Antibody substitutions against a DUF5666 domain-containing protein

The target is a DUF5666 domain-containing protein from Acidobacteriota, or possibly one domain of it.

Target sequence: MKKFTGIMLLLALAAAIASAGDSEKSNSQTQTINGYLVDVACARENSTHPEPGFAAKHSKNCLQMAECAQTGYAILTDENKIIKLDKQSNETAKSVIASSDKKDNFKVTATGVLNGDTFSAQSLKLQ

Starting antibody Fv, with the heavy chain (HC) and light chain (LC) each numbered sequentially: VH: EVQLQQSGAELVKPGASVKLSCTASGFTSTNFYIHWVKQRPEQGLEWIGRISIANGITRYDPKFQGKATITADTSSNSAYLQVSSLTSEDTAVYYCARSRLGRLFLDYWGQGTSVTVSS VL: DIQMTQTTSSLSASLGDRVTISCRASQDINDYLNWYQQKPDGTVKLLIYYADYLRSGVPSRFSGSGSGTDYSLTISNLEQEDVATYFCQQSDTMDLTFGGGTKLEIK

This is the structural model for those sequences.
């Protein structure tokens, strides 16, 4: 039964590869994040003093206020996690905000890499 | 506890200036605006303008430009309203009020300061 | 400039009544409409923000509704402590504007 021995060896190799791949990819893997685009200052204030409607009603006008924009942007996830954008991704966020006709409800999908608490977006798009 | 404490009542003569104070406690000044609102006797509320205490950036209603000056002092967590060239139309209660950065609703108000302009 | 109009300047009602105070904007303000209560002693408090979000600590007998240019504050089961002047305010623009106020009295 020459084919039976080959199958057993392939199953063992597949299990080892799967385990090694999962542990090695945890910090460098491309991730997709969904949530609301918010500025960092307002998001942190909201985590301390929650405001119903904060994320959905965080308007284009608020996102573009100089005092807000200078703190950078973040994605507020459905799990209420604040994921800050890196410097380059903030420039992408400014462009996404400025080019939109939306008044509020800036839901986004971002694809990129999380480096500590800062996200490097390869893609940032309105939903 | 968030509080906005305003300075006491003022009785002033026409042509003078008055400077009102609003001292904040129970929150950091870096994430908030302080607004000033005027209410003449038996009348509604008029927005004068706002300041970010953290960086001193102001915005005024156009009809108060040149009439009102809003300043801040980060070290005392205070904002100030100066009203110049006083007339009887400046007789009012002046409120300070707070909004969060990125928000333009006034979640906490001071007790108000009465200014009476009389000859 | 966005003008905010409260056509009813004074309203009289009985304890336990349901009252509705109206506010109209000169243009669509996208639900950026806030309500304030000014007590007779001059104390001002925020009640409602974004048209229908009740501020924490405000009694549930207060509610907001409306969209576009037309908004309302409703007080169900009127109580003596509700004697006040009620102001609407738009925050759709960077320059805040208030309605003229509606004074509520209990007869």

Every structure and effect on binding described here comes from a computer model's assessment of the interface, and none is measured.

The first variant has tyrosine in place of HC Arg100 and isoleucine in place of HC Leu104, both in CDR-H3, and arginine in place of LC Tyr32 in CDR-L1. It is a poorer predicted binder than the starting antibody, which remains the parent sequence, the best design so far. HC Tyr100 hydrogen-bonds to target Glu45 but gives up the arginine's salt bridge to Glu51 and its bond to the His49 backbone. HC Arg103 also loses its bridge to target Glu51, and HC Ile104 lacks the leucine's packing against target Met65. LC Arg32 pairs with target Asp104 but sits near the like charge of Lys57. Poorer charge matching is a plausible cause, though no single substitution can be blamed.

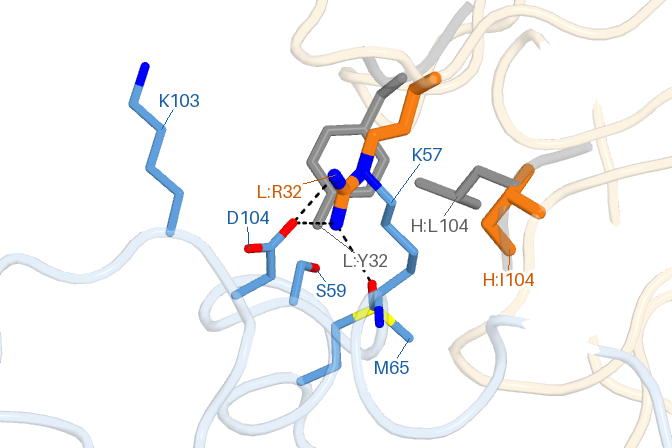
Arginine in place of LC Tyr32 and isoleucine in place of HC Leu104, with old side chains gray, new ones orange, and target residues including Lys57, Met65 and Asp104 blue. In every panel, a dashed line is a polar contact in that particular model; the discussion ignores those that don't recur across predictions.

With leucine in place of HC Gly102 in CDR-H3, predicted affinity is far lower. The glycine lies just within reach of target Cys42, His58, Cys62, Met65 and Cys68, whereas the leucine variant cannot be placed reliably on the target. Glycine has no side chain, so the likely explanation is that the loop approaches too closely to leave room for a bulky one.

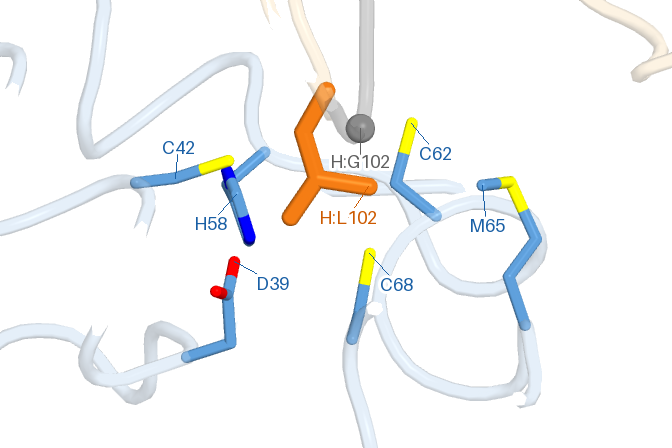
Leucine in place of HC Gly102, with target Cys42, His58, Cys62, Met65 and Cys68.

Phenylalanine in place of LC Tyr50, in CDR-L2, is expected to hurt greatly. The tyrosine rests against target Lys57, and without its hydroxyl the model finds no convincing complex. Phenylalanine could in principle pack the same way, so this contact does not explain the loss.

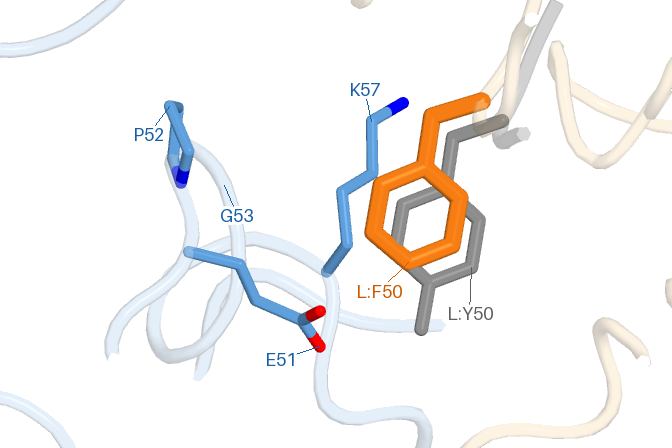
Phenylalanine in place of LC Tyr50, with target Glu51, Pro52, Gly53 and Lys57.

Serine in place of LC Thr93, in CDR-L3, comes out about level in the prediction. Neither residue keeps a steady contact with the target, which may be why removing a methyl group matters so little. The parent sequence stays as it is.

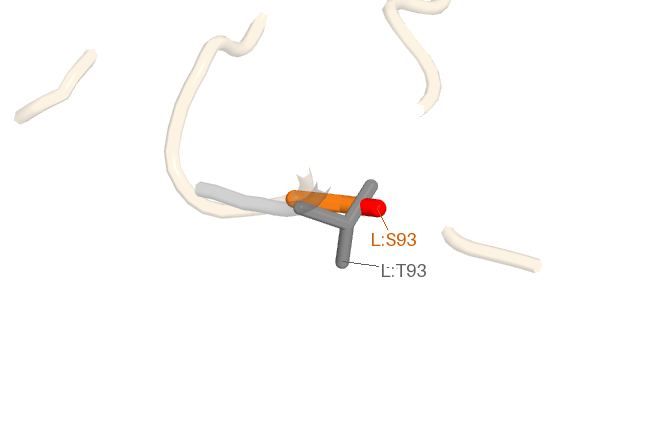
Serine in place of LC Thr93, with no target residue near enough to be drawn.

The next variant combines serine in place of HC Asn55 in CDR-H2, leucine in place of LC Tyr32 and arginine in place of LC Tyr50. It is far inferior by the score and is dropped. In the parent sequence, HC Asn55 only grazes target Glu67 and Gln70, while LC Tyr32 lies against target Lys57, Ser59 and Asp104, hydrogen-bonding to Asp104 and the Lys57 backbone. The variant has no dependable bound structure, but it removes both aromatic rings beside target Lys57 and may bring a repelling positive charge there.

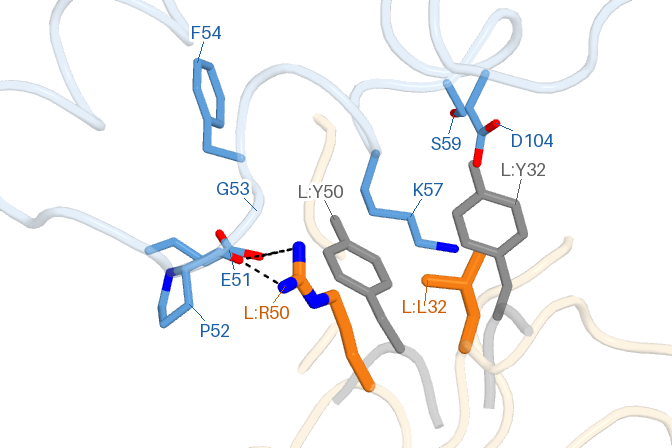
Arginine in place of LC Tyr50 and leucine in place of LC Tyr32, with target residues including Lys57, Ser59 and Asp104.

Leucine in place of HC Phe105 in CDR-H3, together with phenylalanine in place of the framework residue LC Tyr49, comes out far behind in the prediction. Both original rings press against target Glu51, and the tyrosine also hydrogen-bonds to the backbone of target Pro52. The variant's placement is uncertain, and either the missing ring or the missing hydroxyl could be responsible. Neither substitution is kept.

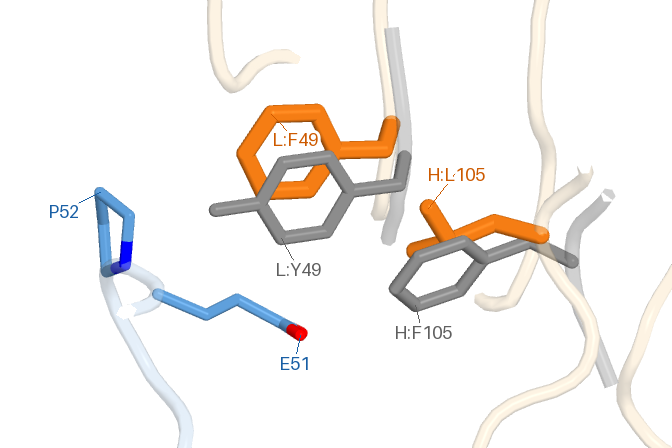
Phenylalanine in place of LC Tyr49 and leucine in place of HC Phe105, with target Glu51 and Pro52.

Another variant carries threonine in place of HC Tyr33 in CDR-H1, tyrosine in place of HC Phe105 and phenylalanine in place of LC Tyr32. It is a better predicted binder and becomes the parent sequence. HC Tyr105 now hydrogen-bonds to target Glu51, whose carboxylate is a natural partner for a hydroxyl. LC Phe32 gives up the tyrosine's hydrogen bonds but keeps its packing. HC Thr33 loses the old contacts with target Met65 and Glu67, and HC Phe32 leaves target Glu45.

Meanwhile CDR-H2 engages target Glu67: HC Arg50 forms a salt bridge, HC Ser52 packs against it and HC Asn55 bonds to its backbone. The smaller residue at HC position 33 may make room for this, although the three substitutions cannot be credited separately.

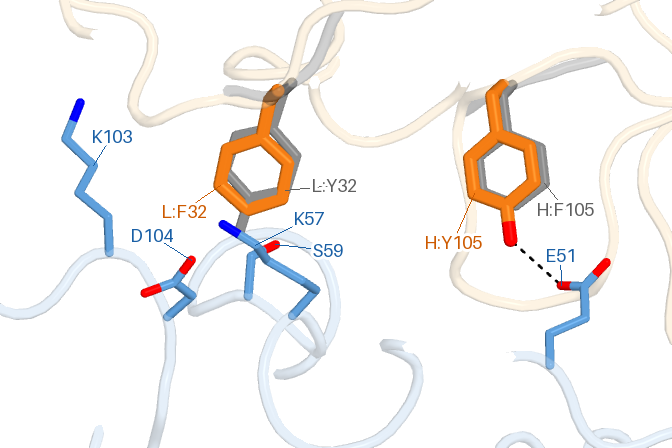
Phenylalanine in place of LC Tyr32 and tyrosine in place of HC Phe105, with target Glu51, Lys57, Ser59 and Asp104.

With tyrosine in place of HC Arg50, phenylalanine in place of HC Tyr105 and tyrosine in place of LC Thr93, predicted affinity is lower than for the new parent sequence. Neutral HC Tyr50 cannot make the salt bridge to target Glu67, and HC Ser52 and Asn55 lose their hold on that residue too. HC Phe105 lacks the hydrogen bond to target Glu51, while LC position 93 only brushes target Asn61 either way. The loss probably reflects taking polar partners away from the glutamates.

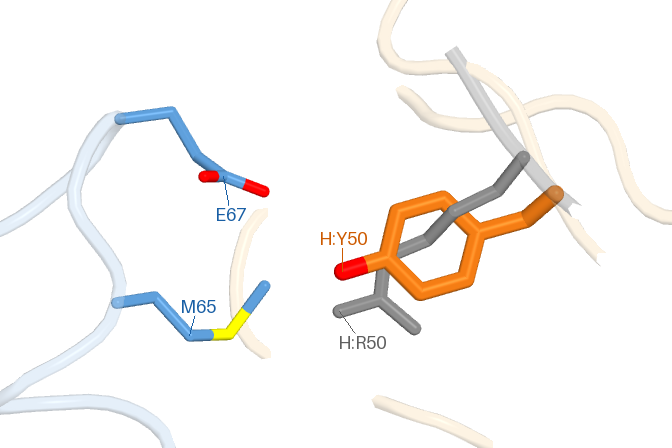
Tyrosine in place of HC Arg50, with target Met65 and Glu67.

Threonine in place of HC Ser52, serine in place of HC Arg100 and valine in place of HC Tyr105 are together expected to hurt severely. In the parent sequence, HC Arg100 forms salt bridges with target Glu45 and Glu51 and bonds to the backbone of Glu45 and His49. Serine is uncharged and probably too short to do this, and valine has no hydroxyl to offer target Glu51. With no trustworthy complex, the effect of threonine beside target Glu67 is unclear.

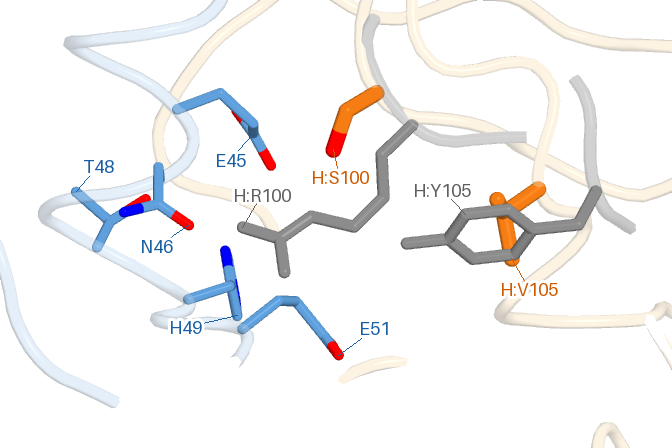
Serine in place of HC Arg100 and valine in place of HC Tyr105, with target residues including Glu45, His49 and Glu51.

Threonine in place of HC Asn55, paired with serine in place of LC Thr93, comes out ahead in the prediction, and both enter the parent sequence. HC Thr55 loses the asparagine's bond to the target Glu67 backbone and only skims Glu67 and Gln70. LC Ser93, like the threonine before it, scarcely reaches target Asn61. These contacts do not explain the gain. The serine alone made little difference earlier, which points toward HC Thr55, but that comparison used a different parent sequence.

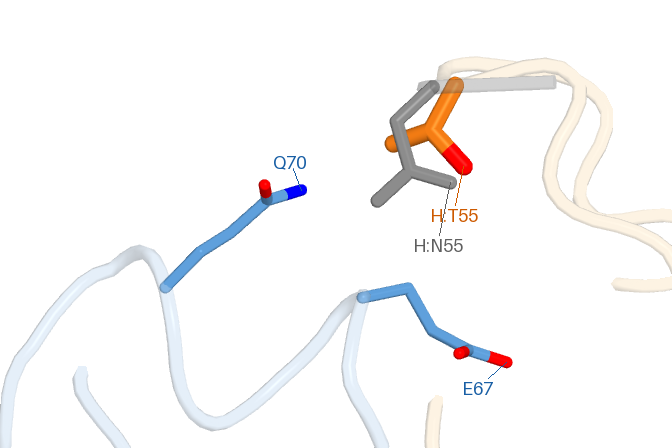
Threonine in place of HC Asn55, with target Glu67 and Gln70.

Next come glutamine in place of HC Arg103 in CDR-H3, aspartate in place of LC Asn30 in CDR-L1 and serine in place of LC Asp92 in CDR-L3. This variant is a much poorer predicted binder and is set aside. HC Gln103 loses the arginine's salt bridge to target Glu45 and hydrogen bond to Asn46, and hardly meets Phe54. LC Ser92 keeps a backbone hydrogen bond to target Asn61 but loses the bridge to Lys103. LC Asp30 still lies against target Lys103, yet puts a negative charge near Asp104. All three changes appear to worsen charge matching, and a new bond from HC Ser29 to target Glu45 does not make up the difference.

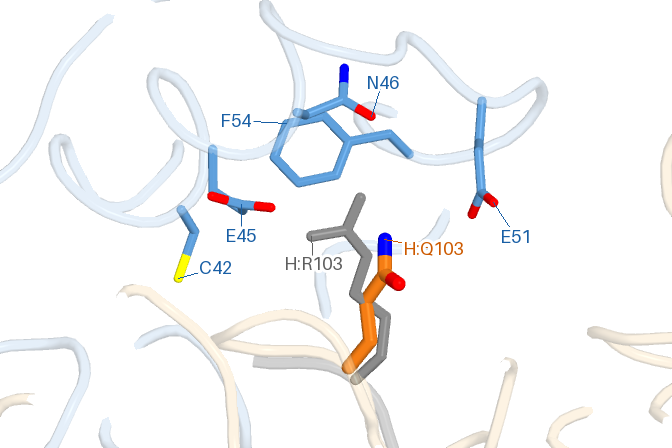
Glutamine in place of HC Arg103, with target Glu45, Asn46, Glu51 and Phe54.

A variant with phenylalanine in place of HC Leu106, in CDR-H3, is superior by the score and becomes the parent sequence. Neither side chain has a lasting contact with the target, so direct contacts cannot account for the result. The larger ring might support the loop from within the antibody.

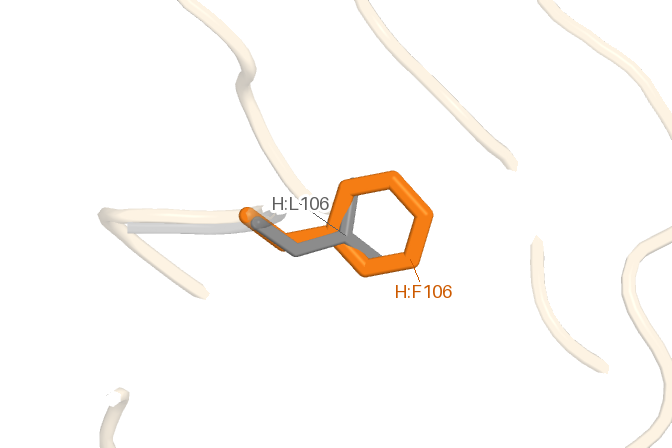
Phenylalanine in place of HC Leu106, with no target residue close enough to be shown.

Tryptophan in place of HC Tyr105, with tyrosine in place of LC Phe32, comes out behind in the prediction. The tryptophan makes only glancing contact with target Glu51, where tyrosine both packs and hydrogen-bonds. Nearby, HC Arg103 trades its bonds to target Glu45 and Asn46 for contacts with Glu51 and His58. LC Tyr32 gains a hydrogen bond to target Asp104, as does LC Tyr50, but keeps only Ser59 as a packing partner. The bulky tryptophan may disturb CDR-H3, though either substitution could contribute.

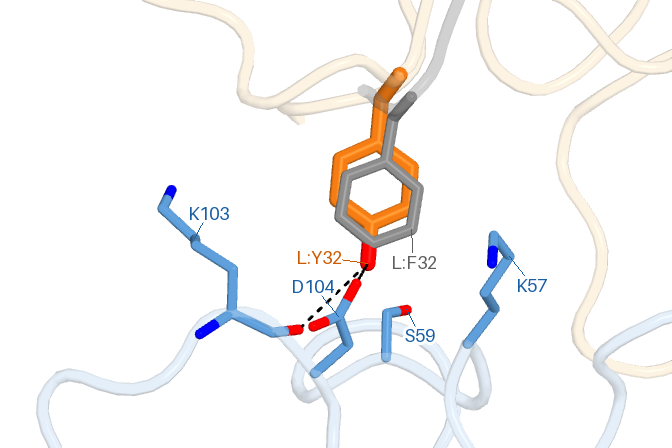
Tyrosine in place of LC Phe32, with target Lys57, Ser59, Lys103 and Asp104.

With glycine in place of HC Leu101 and lysine in place of HC Gly102 in CDR-H3, plus phenylalanine in place of LC Tyr49, predicted affinity is far lower. In the parent sequence, HC Leu101 nestles against target Ala41, Cys42 and Cys68, a nonpolar patch suited to leucine. The variant yields no reliable binding arrangement. Loss of that packing, crowding at HC position 102 and loss of the bond from LC Tyr49 to the target Pro52 backbone are all plausible causes.

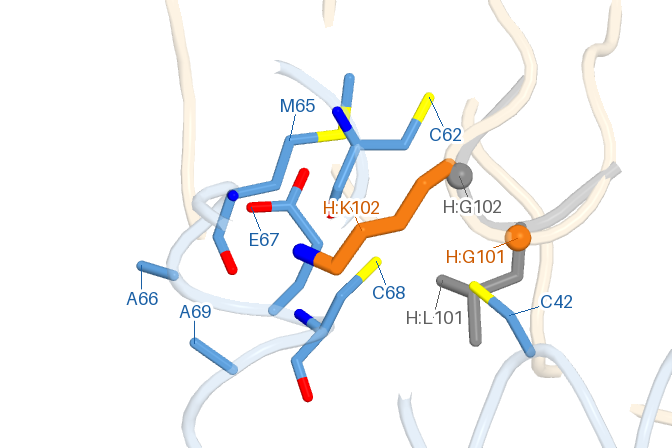
Lysine in place of HC Gly102 and glycine in place of HC Leu101, laid onto the pose of the parent sequence, with target residues including Cys42, Cys62, Met65 and Cys68.

The best design overall is the variant that introduced HC Phe106. It also carries HC Thr33, Thr55 and Tyr105 and LC Phe32 and Ser93. It is a far better predicted binder than the starting antibody, and its interface is modelled with confidence.

Final sequence: VH: EVQLQQSGAELVKPGASVKLSCTASGFTSTNFTIHWVKQRPEQGLEWIGRISIATGITRYDPKFQGKATITADTSSNSAYLQVSSLTSEDTAVYYCARSRLGRLYFDYWGQGTSVTVSS VL: DIQMTQTTSSLSASLGDRVTISCRASQDINDFLNWYQQKPDGTVKLLIYYADYLRSGVPSRFSGSGSGTDYSLTISNLEQEDVATYFCQQSDSMDLTFGGGTKLEIK

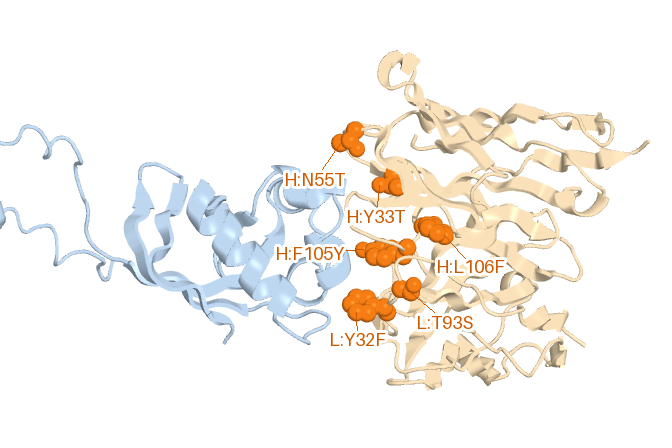
The whole final complex, with the target pale blue, the antibody pale orange and the side chains that differ from the start as orange spheres.

Against this target, the predictions favor matched charges: arginines at HC positions 100 and 103 for target Glu45 and Glu51, arginine at HC position 50 for target Glu67, and aspartate at LC position 92 for target Lys103. They also favor aromatic rings, with tyrosines at HC position 105 and LC position 49 around target Glu51 and Pro52, and LC Tyr50 and Phe32 against target Lys57. Leucines at HC positions 101 and 104 cover the nonpolar surface around target Cys42, Met65 and Cys68, and phenylalanine is preferred to leucine at HC position 106 despite making no steady contact.

The clearest changes to avoid, each tested alone, are a bulky residue in place of HC Gly102 and removal of the LC Tyr50 hydroxyl. The combined variants argue, less directly, against removing the interface arginines or the LC Tyr49 hydroxyl, using aliphatic residues or tryptophan at HC position 105, and placing like charges beside target Lys57 or Asp104.